The target was the archaeal large ribosomal subunit protein uL23: MKNYDVLINPLTTEKSVRLMETENKLTFIVAKNASKKMIKDAAETLFSLKVKKVNTHNNLGKKIAVVTLHPDFNAMDVATKLGII

The starting binder was a nanobody: QVQLVESGGGLVQPGGRLRLSCAASGFKGPPLIMQWYRQSPGTERELVAAIIIANGVTDYGDSVKGRFTISRDNAKTTVYLEMNSLKPEDTATYYCSAIVFSRTYWGRGTQVTVSS

This is the structural model for those sequences.
Amino acid sequence: MKNYDVLINPLTTEKSVRLMETENKLTFIVAKNASKKMIKDAAETLFSLKVKKVNTHNNLGKKIAVVTLHPDFNAMDVATKLGII
Amino acid sequence: QVQLVESGGGLVQPGGRLRLSCAASGFKGPPLIMQWYRQSPGTERELVAAIIIANGVTDYGDSVKGRFTISRDNAKTTVYLEMNSLKPEDTATYYCSAIVFSRTYWGRGTQVTVSS
């Protein structure tokens, strides 16, 4: 599975933005068969950052990944740079 | 509206050089990956080169390694393909593509013809 097939869409709901601001987290819809390692690797490669951890859950038939960034990276800054917000 | 516009194609002699450009516009943020593909009549599109925009890491098709170089200018949202030691086999329409998460966008293409 190629890196750009793992991360389907960023989420920009008020909850997701609050997580960016307060917990240094980015939230994505990801491929259903993507492992946490695949998600971490894709994010680190495509965004040129470090990931502290990945949590996943299912919501409304979609796999959701909450990606906690290493403290050296700021989620709001990354999201702005990527055009997410 | 998202657009990818290729330029720089043309007719060149074997052993010659060309520089292709692909200007991206209308994107909210930079694409994650930009690529060059090529296609000759009767064939499928073939990956020529790719670059990860955030870190500049590149990859190339086997038939062009050592002869072609992909590069980026992130300030202009533009990628280039420097084509050296051109061969008649490189004759094709060259397409730029941009990957934004799971979406792939394509340009209209620019013709490169390598002939005596």
């Amino acid at each position: 599975m190629k890196n750009y097939d793992v991360l389907i869409n960023p989420l920009t709901t008020e909850k997701s933005v609050r997580l960016m601001e307060t917990e240094n987290k980015l939230t994505f819809i990801v491929a259903k068969n993507a492992s946490k390692k695949m998600i971490k690797d894709a994010a680190e490669t495509l965004f040129s950052l470090k990931v502290k951890k990945v949590n996943t859950h299912n919501n409304l038939g979609k796999k959701i990944a909450v990606v906690t960034l290493h403290p050296d990276f700021n989620a709001m800054d990354v999201a702005t740079k990527l055009g997410i917000i | 509206q998202v657009q990818l516009v290729e330029s720089g194609g043309g007719l060149v002699q074997p052993g010659g050089r060309l520089r292709l450009s692909c200007a991206a516009s209308g994107f909210k943020g930079p694409p994650l990956i930009m690529q060059w593909y090529r296609q000759s009549p009767g064939t499928e599109r073939e990956l020529v080169a790719a670059i990860i925009i955030a870190n500049g890491v590149t990859d190339y098709g086997d038939s062009v390694k050592g002869r072609f170089t992909i590069s980026r200018d992130n300030a202009k949202t533009t990628v280039y393909l420097e084509m050296n030691s051109l061969k008649p086999e490189d004759t094709a329409t060259y397409y730029c593509s941009a990957i934004v998460f799971s979406r792939t966008y394509w340009g209209r293409g620019t013709q490169v013809t390598v002939s005596s």

The site combined helical residues of the target (Y4, D5, T45–F47, K81, L82), strand residues (I8–P10, F28) and neighbouring loops. Initially, the binder's CDR1 laid L32 against target L46 and F47, and I33 against Y4 and L46. In CDR2, A54 met F47 and N55 hydrogen-bonded to the T45 backbone. In CDR3, I99 rested on Y4, S102 on I8, and F101 on L7, I8, P10, F28 and F47.

Numbering is sequential along each chain, and mutations always refer to the binder. All structures and binding changes were computed, not measured.

## Variant 1: CDR3

S102→V was predicted to bind far worse than the starting design. Valine lay against target I8 just as serine had, so the contacts did not explain the drop.

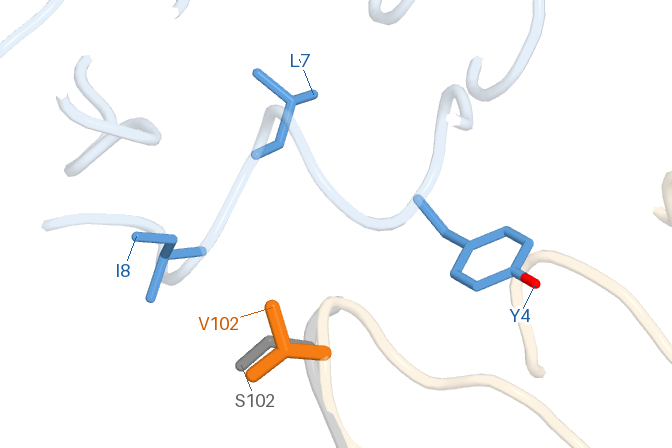
S102→V beside target Y4, L7 and I8, with the old side chain gray, the new one orange and the target's residues blue. In every panel, a dashed line is a polar contact in that particular model; the text counts only contacts that most of the models share.

## Variant 2: CDR3

F101→W was predicted to bind much worse and could not be placed reliably on the target. The phenylalanine had sat among five nonpolar target residues, which may have left too little room for an indole.

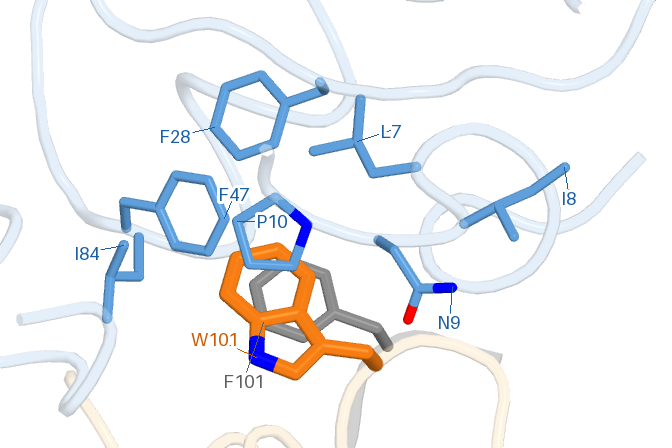
F101→W among target L7, I8, P10, F28 and F47.

## Variant 3: all three loops

P30→Q/V57→I/S102→V was predicted to bind better and became the running best. Proline had only grazed target K81 and L82, whereas Q30 lay against K81 and made a backbone-to-backbone hydrogen bond with it. Replacing proline frees an amide NH and loosens the chain, which may have helped, though no mutation could be credited individually. Position 57 made no lasting contact, and V102, unfavorable alone, now just brushed target I8 and N9.

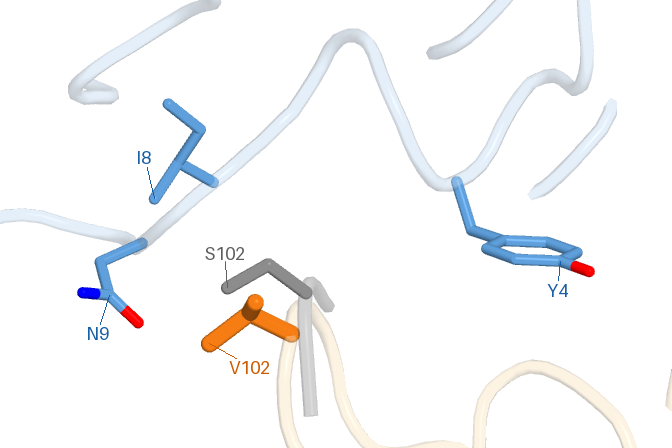
S102→V near target Y4, I8 and N9.

## Variant 4: CDR1

With G29→L, predicted binding improved again, and the leucine was kept. Glycine had skimmed target K81–G83, but leucine reached P10 and I84, plausibly covering a nonpolar patch. The pose adjusted too: binder Q30 moved its backbone bond and packing from target K81 to L82, V102 gained contact with D5, and binder K28 eased off G83.

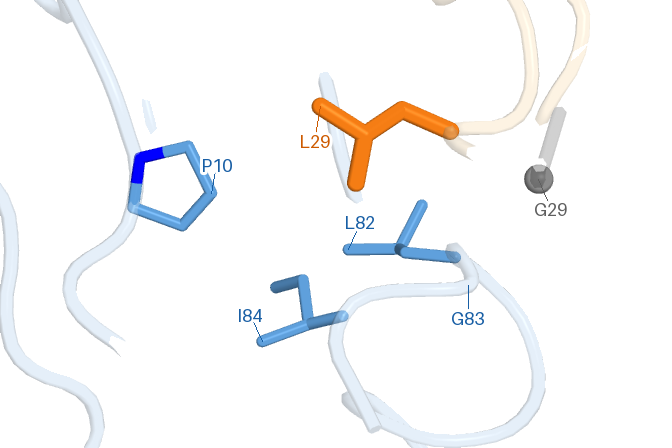
G29→L near target P10, L82, G83 and I84, with the old binder laid onto the new pose.

## Variant 5: CDR1 and CDR2

I33→V/I52→T was predicted to bind far worse than the running best. The shorter V33 kept target Y4 but lost L46, T52 gave up a faint contact with T45, and binder V102 left D5. Trimming two side chains around L46 probably loosened the packing, though their shares could not be separated.

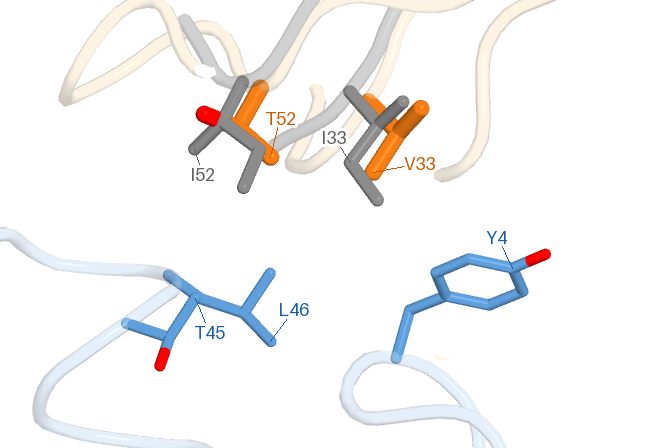
I33→V/I52→T beside target Y4, T45 and L46.

## Variant 6: CDR3

I99→K left predicted binding about the same and was not adopted. Lysine rested on target Y4 as isoleucine had, suggesting that its methylene chain could stand in for a branched hydrocarbon.

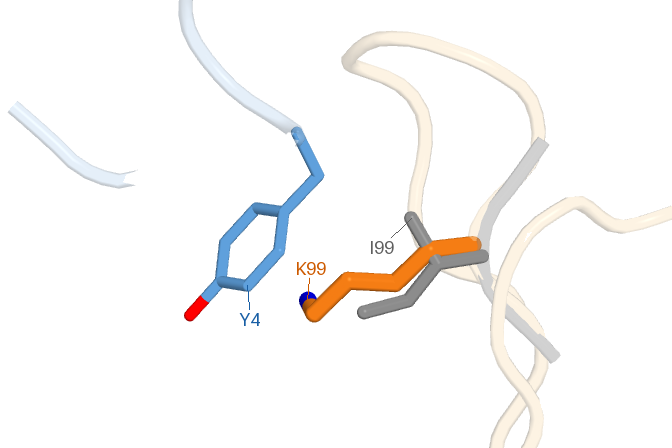
I99→K against target Y4.

## Variant 7: CDR2 and CDR3

N55→G/I99→R was predicted to bind better, and both mutations were carried forward. R99 preserved the packing on target Y4 and added a salt bridge to D5, which lysine had not made. G55 gave up the hydrogen bond to T45 and only brushed S48, while binder I52 settled onto T45 and L46, and F101 added N9. Either the charge pair or the closer fit could have contributed.

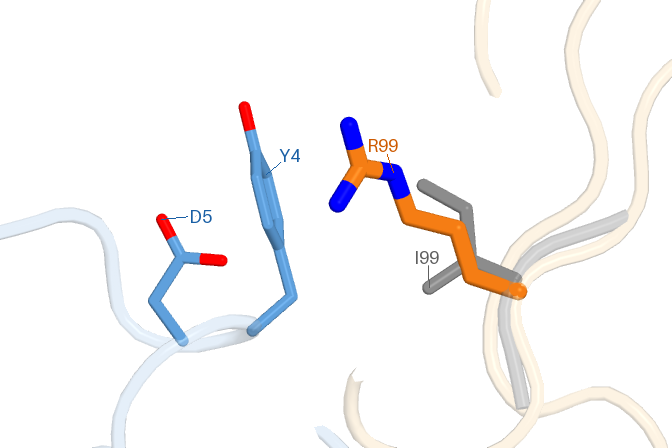
I99→R with target Y4 and D5.

## Variant 8: CDR1 and CDR2

For L32→M/I52→Q, the prediction was much worse binding. Methionine retained leucine's contacts with target L46 and F47, and binder L29 gained G83. Glutamine, however, only grazed N3, T45 and L46, where isoleucine had lain firmly on the latter two. A polar amide may have suited that surface poorly, although M32 could have shared the blame.

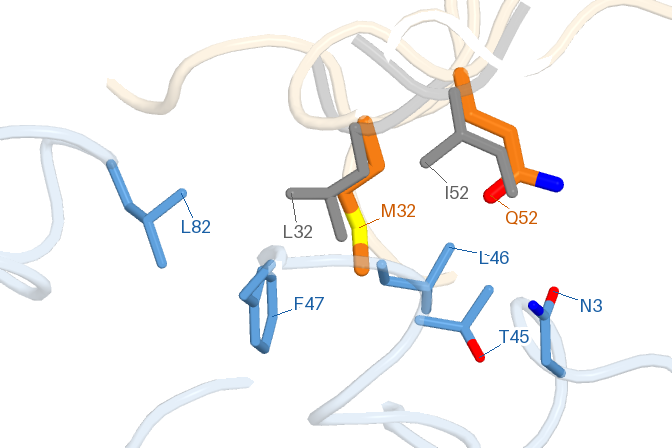
L32→M/I52→Q near target N3, T45, L46 and F47.

## Variant 9: CDR1 and CDR3

Q30→W/L32→I/V102→Y was predicted to bind far worse, with no trustworthy pose. The original residues had contacted target L82, the L46/F47 pair, and D5 and I8, respectively. Two large rings and a shifted branch point might have crowded these contacts, but the cause remained unresolved.

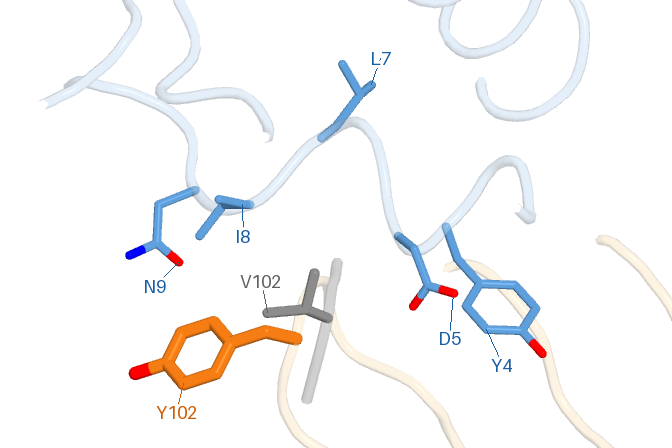
V102→Y near target Y4, D5, I8 and N9.

## Variant 10: CDR1 and CDR3

Predicted binding fell sharply with L29→S/L32→P/F101→Q, and the placement became uncertain. These mutations replaced the side chains covering target P10, I84, L46, F47 and the surface around F28. Losing so much nonpolar contact was a plausible cause, and proline may also have distorted CDR1.

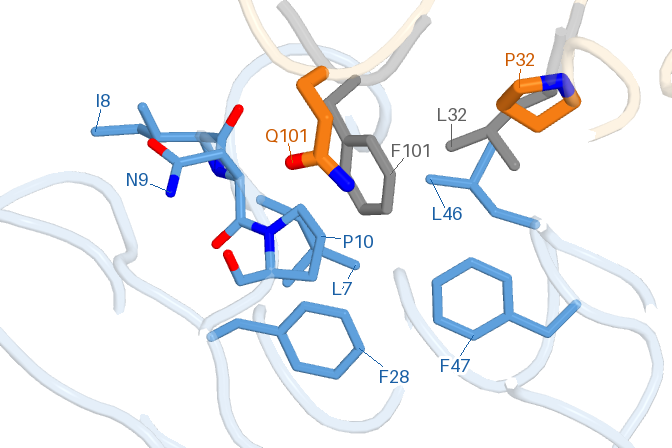
F101→Q/L32→P near target I8, F28, L46 and F47, with the variant laid onto the earlier design's pose.

## Variant 11: CDR1 and CDR2

L32→M/G55→Q/I57→S was predicted to bind worse. M32 again held target L46 and F47, Q55 gained packing on T45 and S48, and binder L29 reached G83, while S57 lost only a marginal touch on T45. The contacts offered no clear reason for the decline.

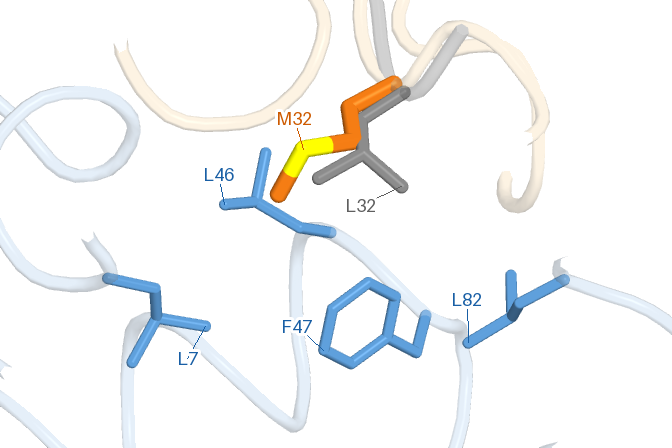
L32→M beside target L7, L46, F47 and L82.

## Variant 12: CDR1

Q30→M also was predicted to bind worse. Methionine kept both the backbone bond and the packing with target L82, and binder L29 added G83. Glutamine's polar tip may have been more comfortable here, but nothing in the contacts established that.

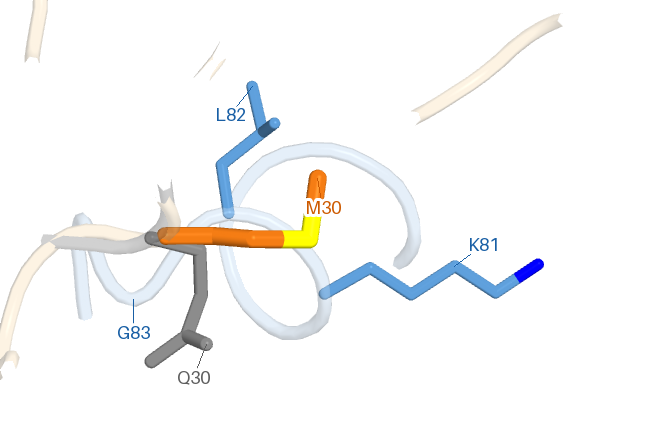
Q30→M beside target K81, L82 and G83.

## Variant 13: CDR1

The reversion L29→G was predicted to bind worse. Position 29 lost target P10 and I84, binder Q30 shifted its backbone bond back to K81, and L32 lost L46. New contacts from binder K28 to G83 and F101 to I84 apparently did not compensate. Together with variant 4, this suggested that leucine both covered its patch and positioned CDR1.

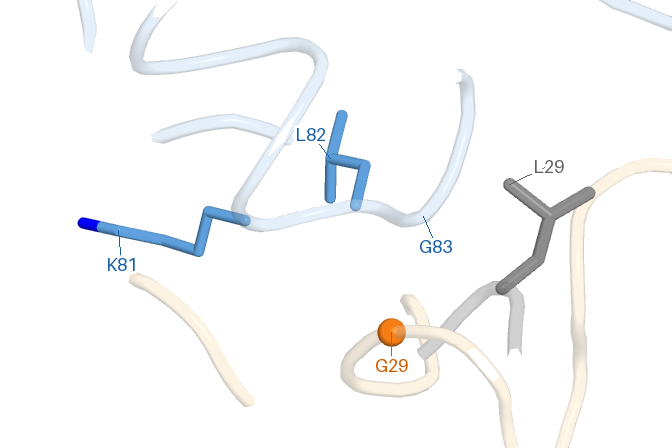
L29→G near target K81, L82 and G83, with the old binder laid onto the new pose.

## Variant 14: CDR2 and CDR3

G55→R/F101→Y/V102→I was predicted to bind much worse and yielded no dependable pose. Tyrosine may have pushed a hydroxyl into phenylalanine's largely nonpolar surroundings, but the added bulk near target S48 and I8 could also have mattered.

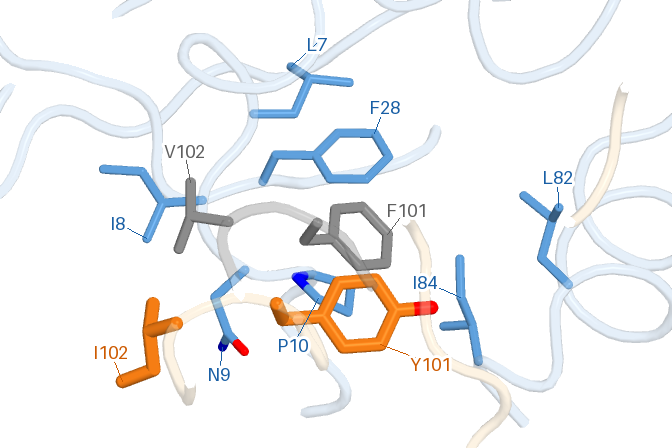
F101→Y/V102→I near target L7, I8, P10 and F28.

## Variant 15: CDR2

With I52→N/A54→G/G55→R, predicted binding was far worse and the pose unresolved. The mutations removed the hydrocarbon that had met target T45, L46 and F47, and put a large charged group near S48. Any of these could have unseated CDR2.

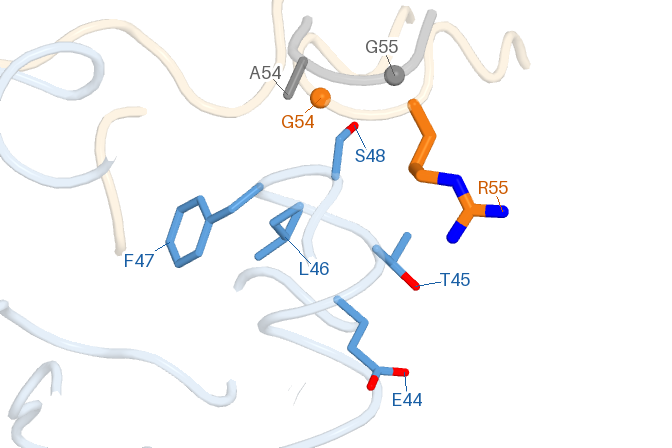
A54→G/G55→R beside target T45, L46, F47 and S48.

## Variant 16: CDR3

R99→A/F101→E was predicted to bind far worse, again without a reliable placement. Alanine could not form the salt bridge to target D5, and glutamate replaced a well-packed ring with a charge that would probably be costly to bury.

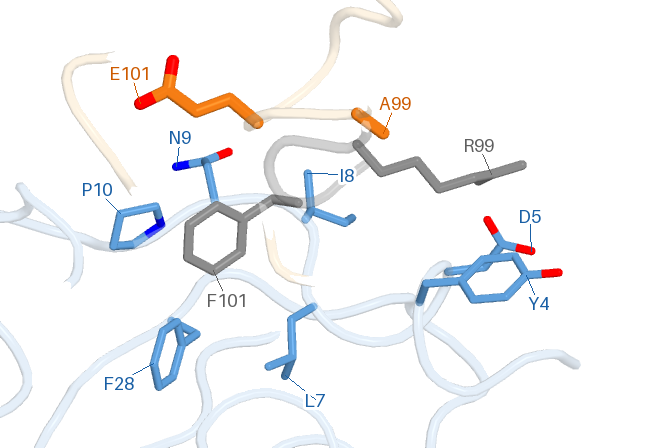
R99→A/F101→E near target Y4, D5, I8 and F28, with the variant laid onto the earlier design's pose.

## Variant 17: CDR1 and CDR3

K28→R/L29→F/F101→L brought a large predicted loss of binding and an uncertain pose. Binder K28 had only skimmed target L82, G83 and I85, whereas L29 and F101 had both rested on P10. Exchanging their side chains preserved nonpolar character, hinting that shape mattered too, though none of the three mutations was tested alone.

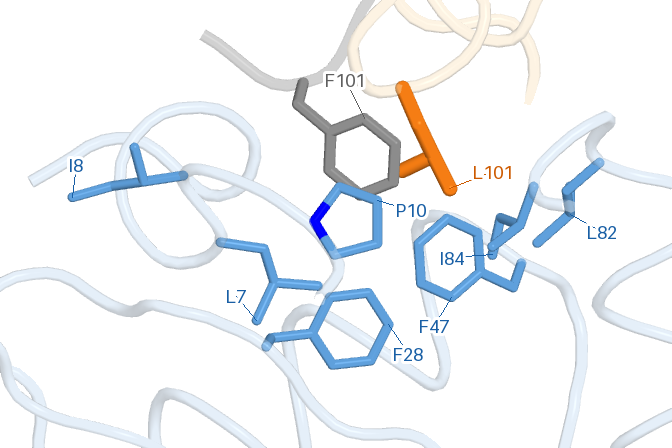
F101→L among target L7, I8, P10, F28 and F47.

## What the predictions favored

The best design was variant 7, which carried G29→L/P30→Q/N55→G/V57→I/I99→R/S102→V and was predicted to bind far better than the start, in a confidently modelled pose: QVQLVESGGGLVQPGGRLRLSCAASGFKLQPLIMQWYRQSPGTERELVAAIIIAGGITDYGDSVKGRFTISRDNAKTTVYLEMNSLKPEDTATYYCSARVFVRTYWGRGTQVTVSS

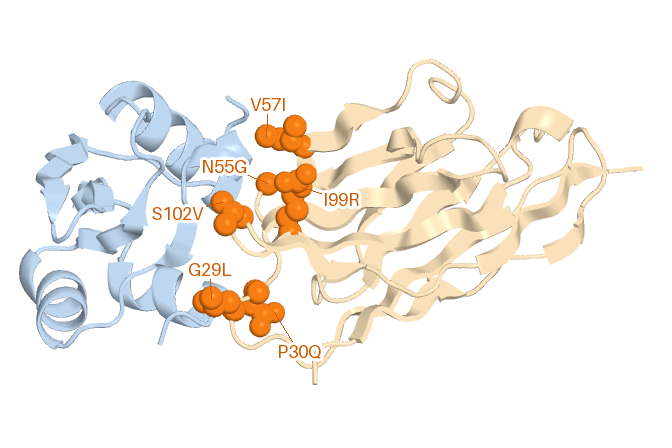
The final complex, with the target pale blue, the binder pale orange and side chains that differ from the start as orange spheres.

The predictions favored a fitted, mostly nonpolar interface with a few polar attachments. Binder position 101 called for phenylalanine against target L7–P10, F28 and F47, and position 29 for leucine on P10 and I84. Binder L32, I33, I52 and A54 covered target T45–F47, with I33 also reaching Y4. Every variant that altered these four fared worse, though always with several mutations at once.

Among the polar contacts, the favored arrangement had binder R99 lying on target Y4 and pairing with D5, and Q30, preferred over methionine, bonding through its backbone to L82. The evidence for G55, I57 and V102 was weaker, since they were adopted only in combinations and valine at 102 was unfavorable alone.

The predictions argued against replacing F101, even with another aromatic, against stripping the side chain from position 29, and against shortening the residues around target L46 or making them polar.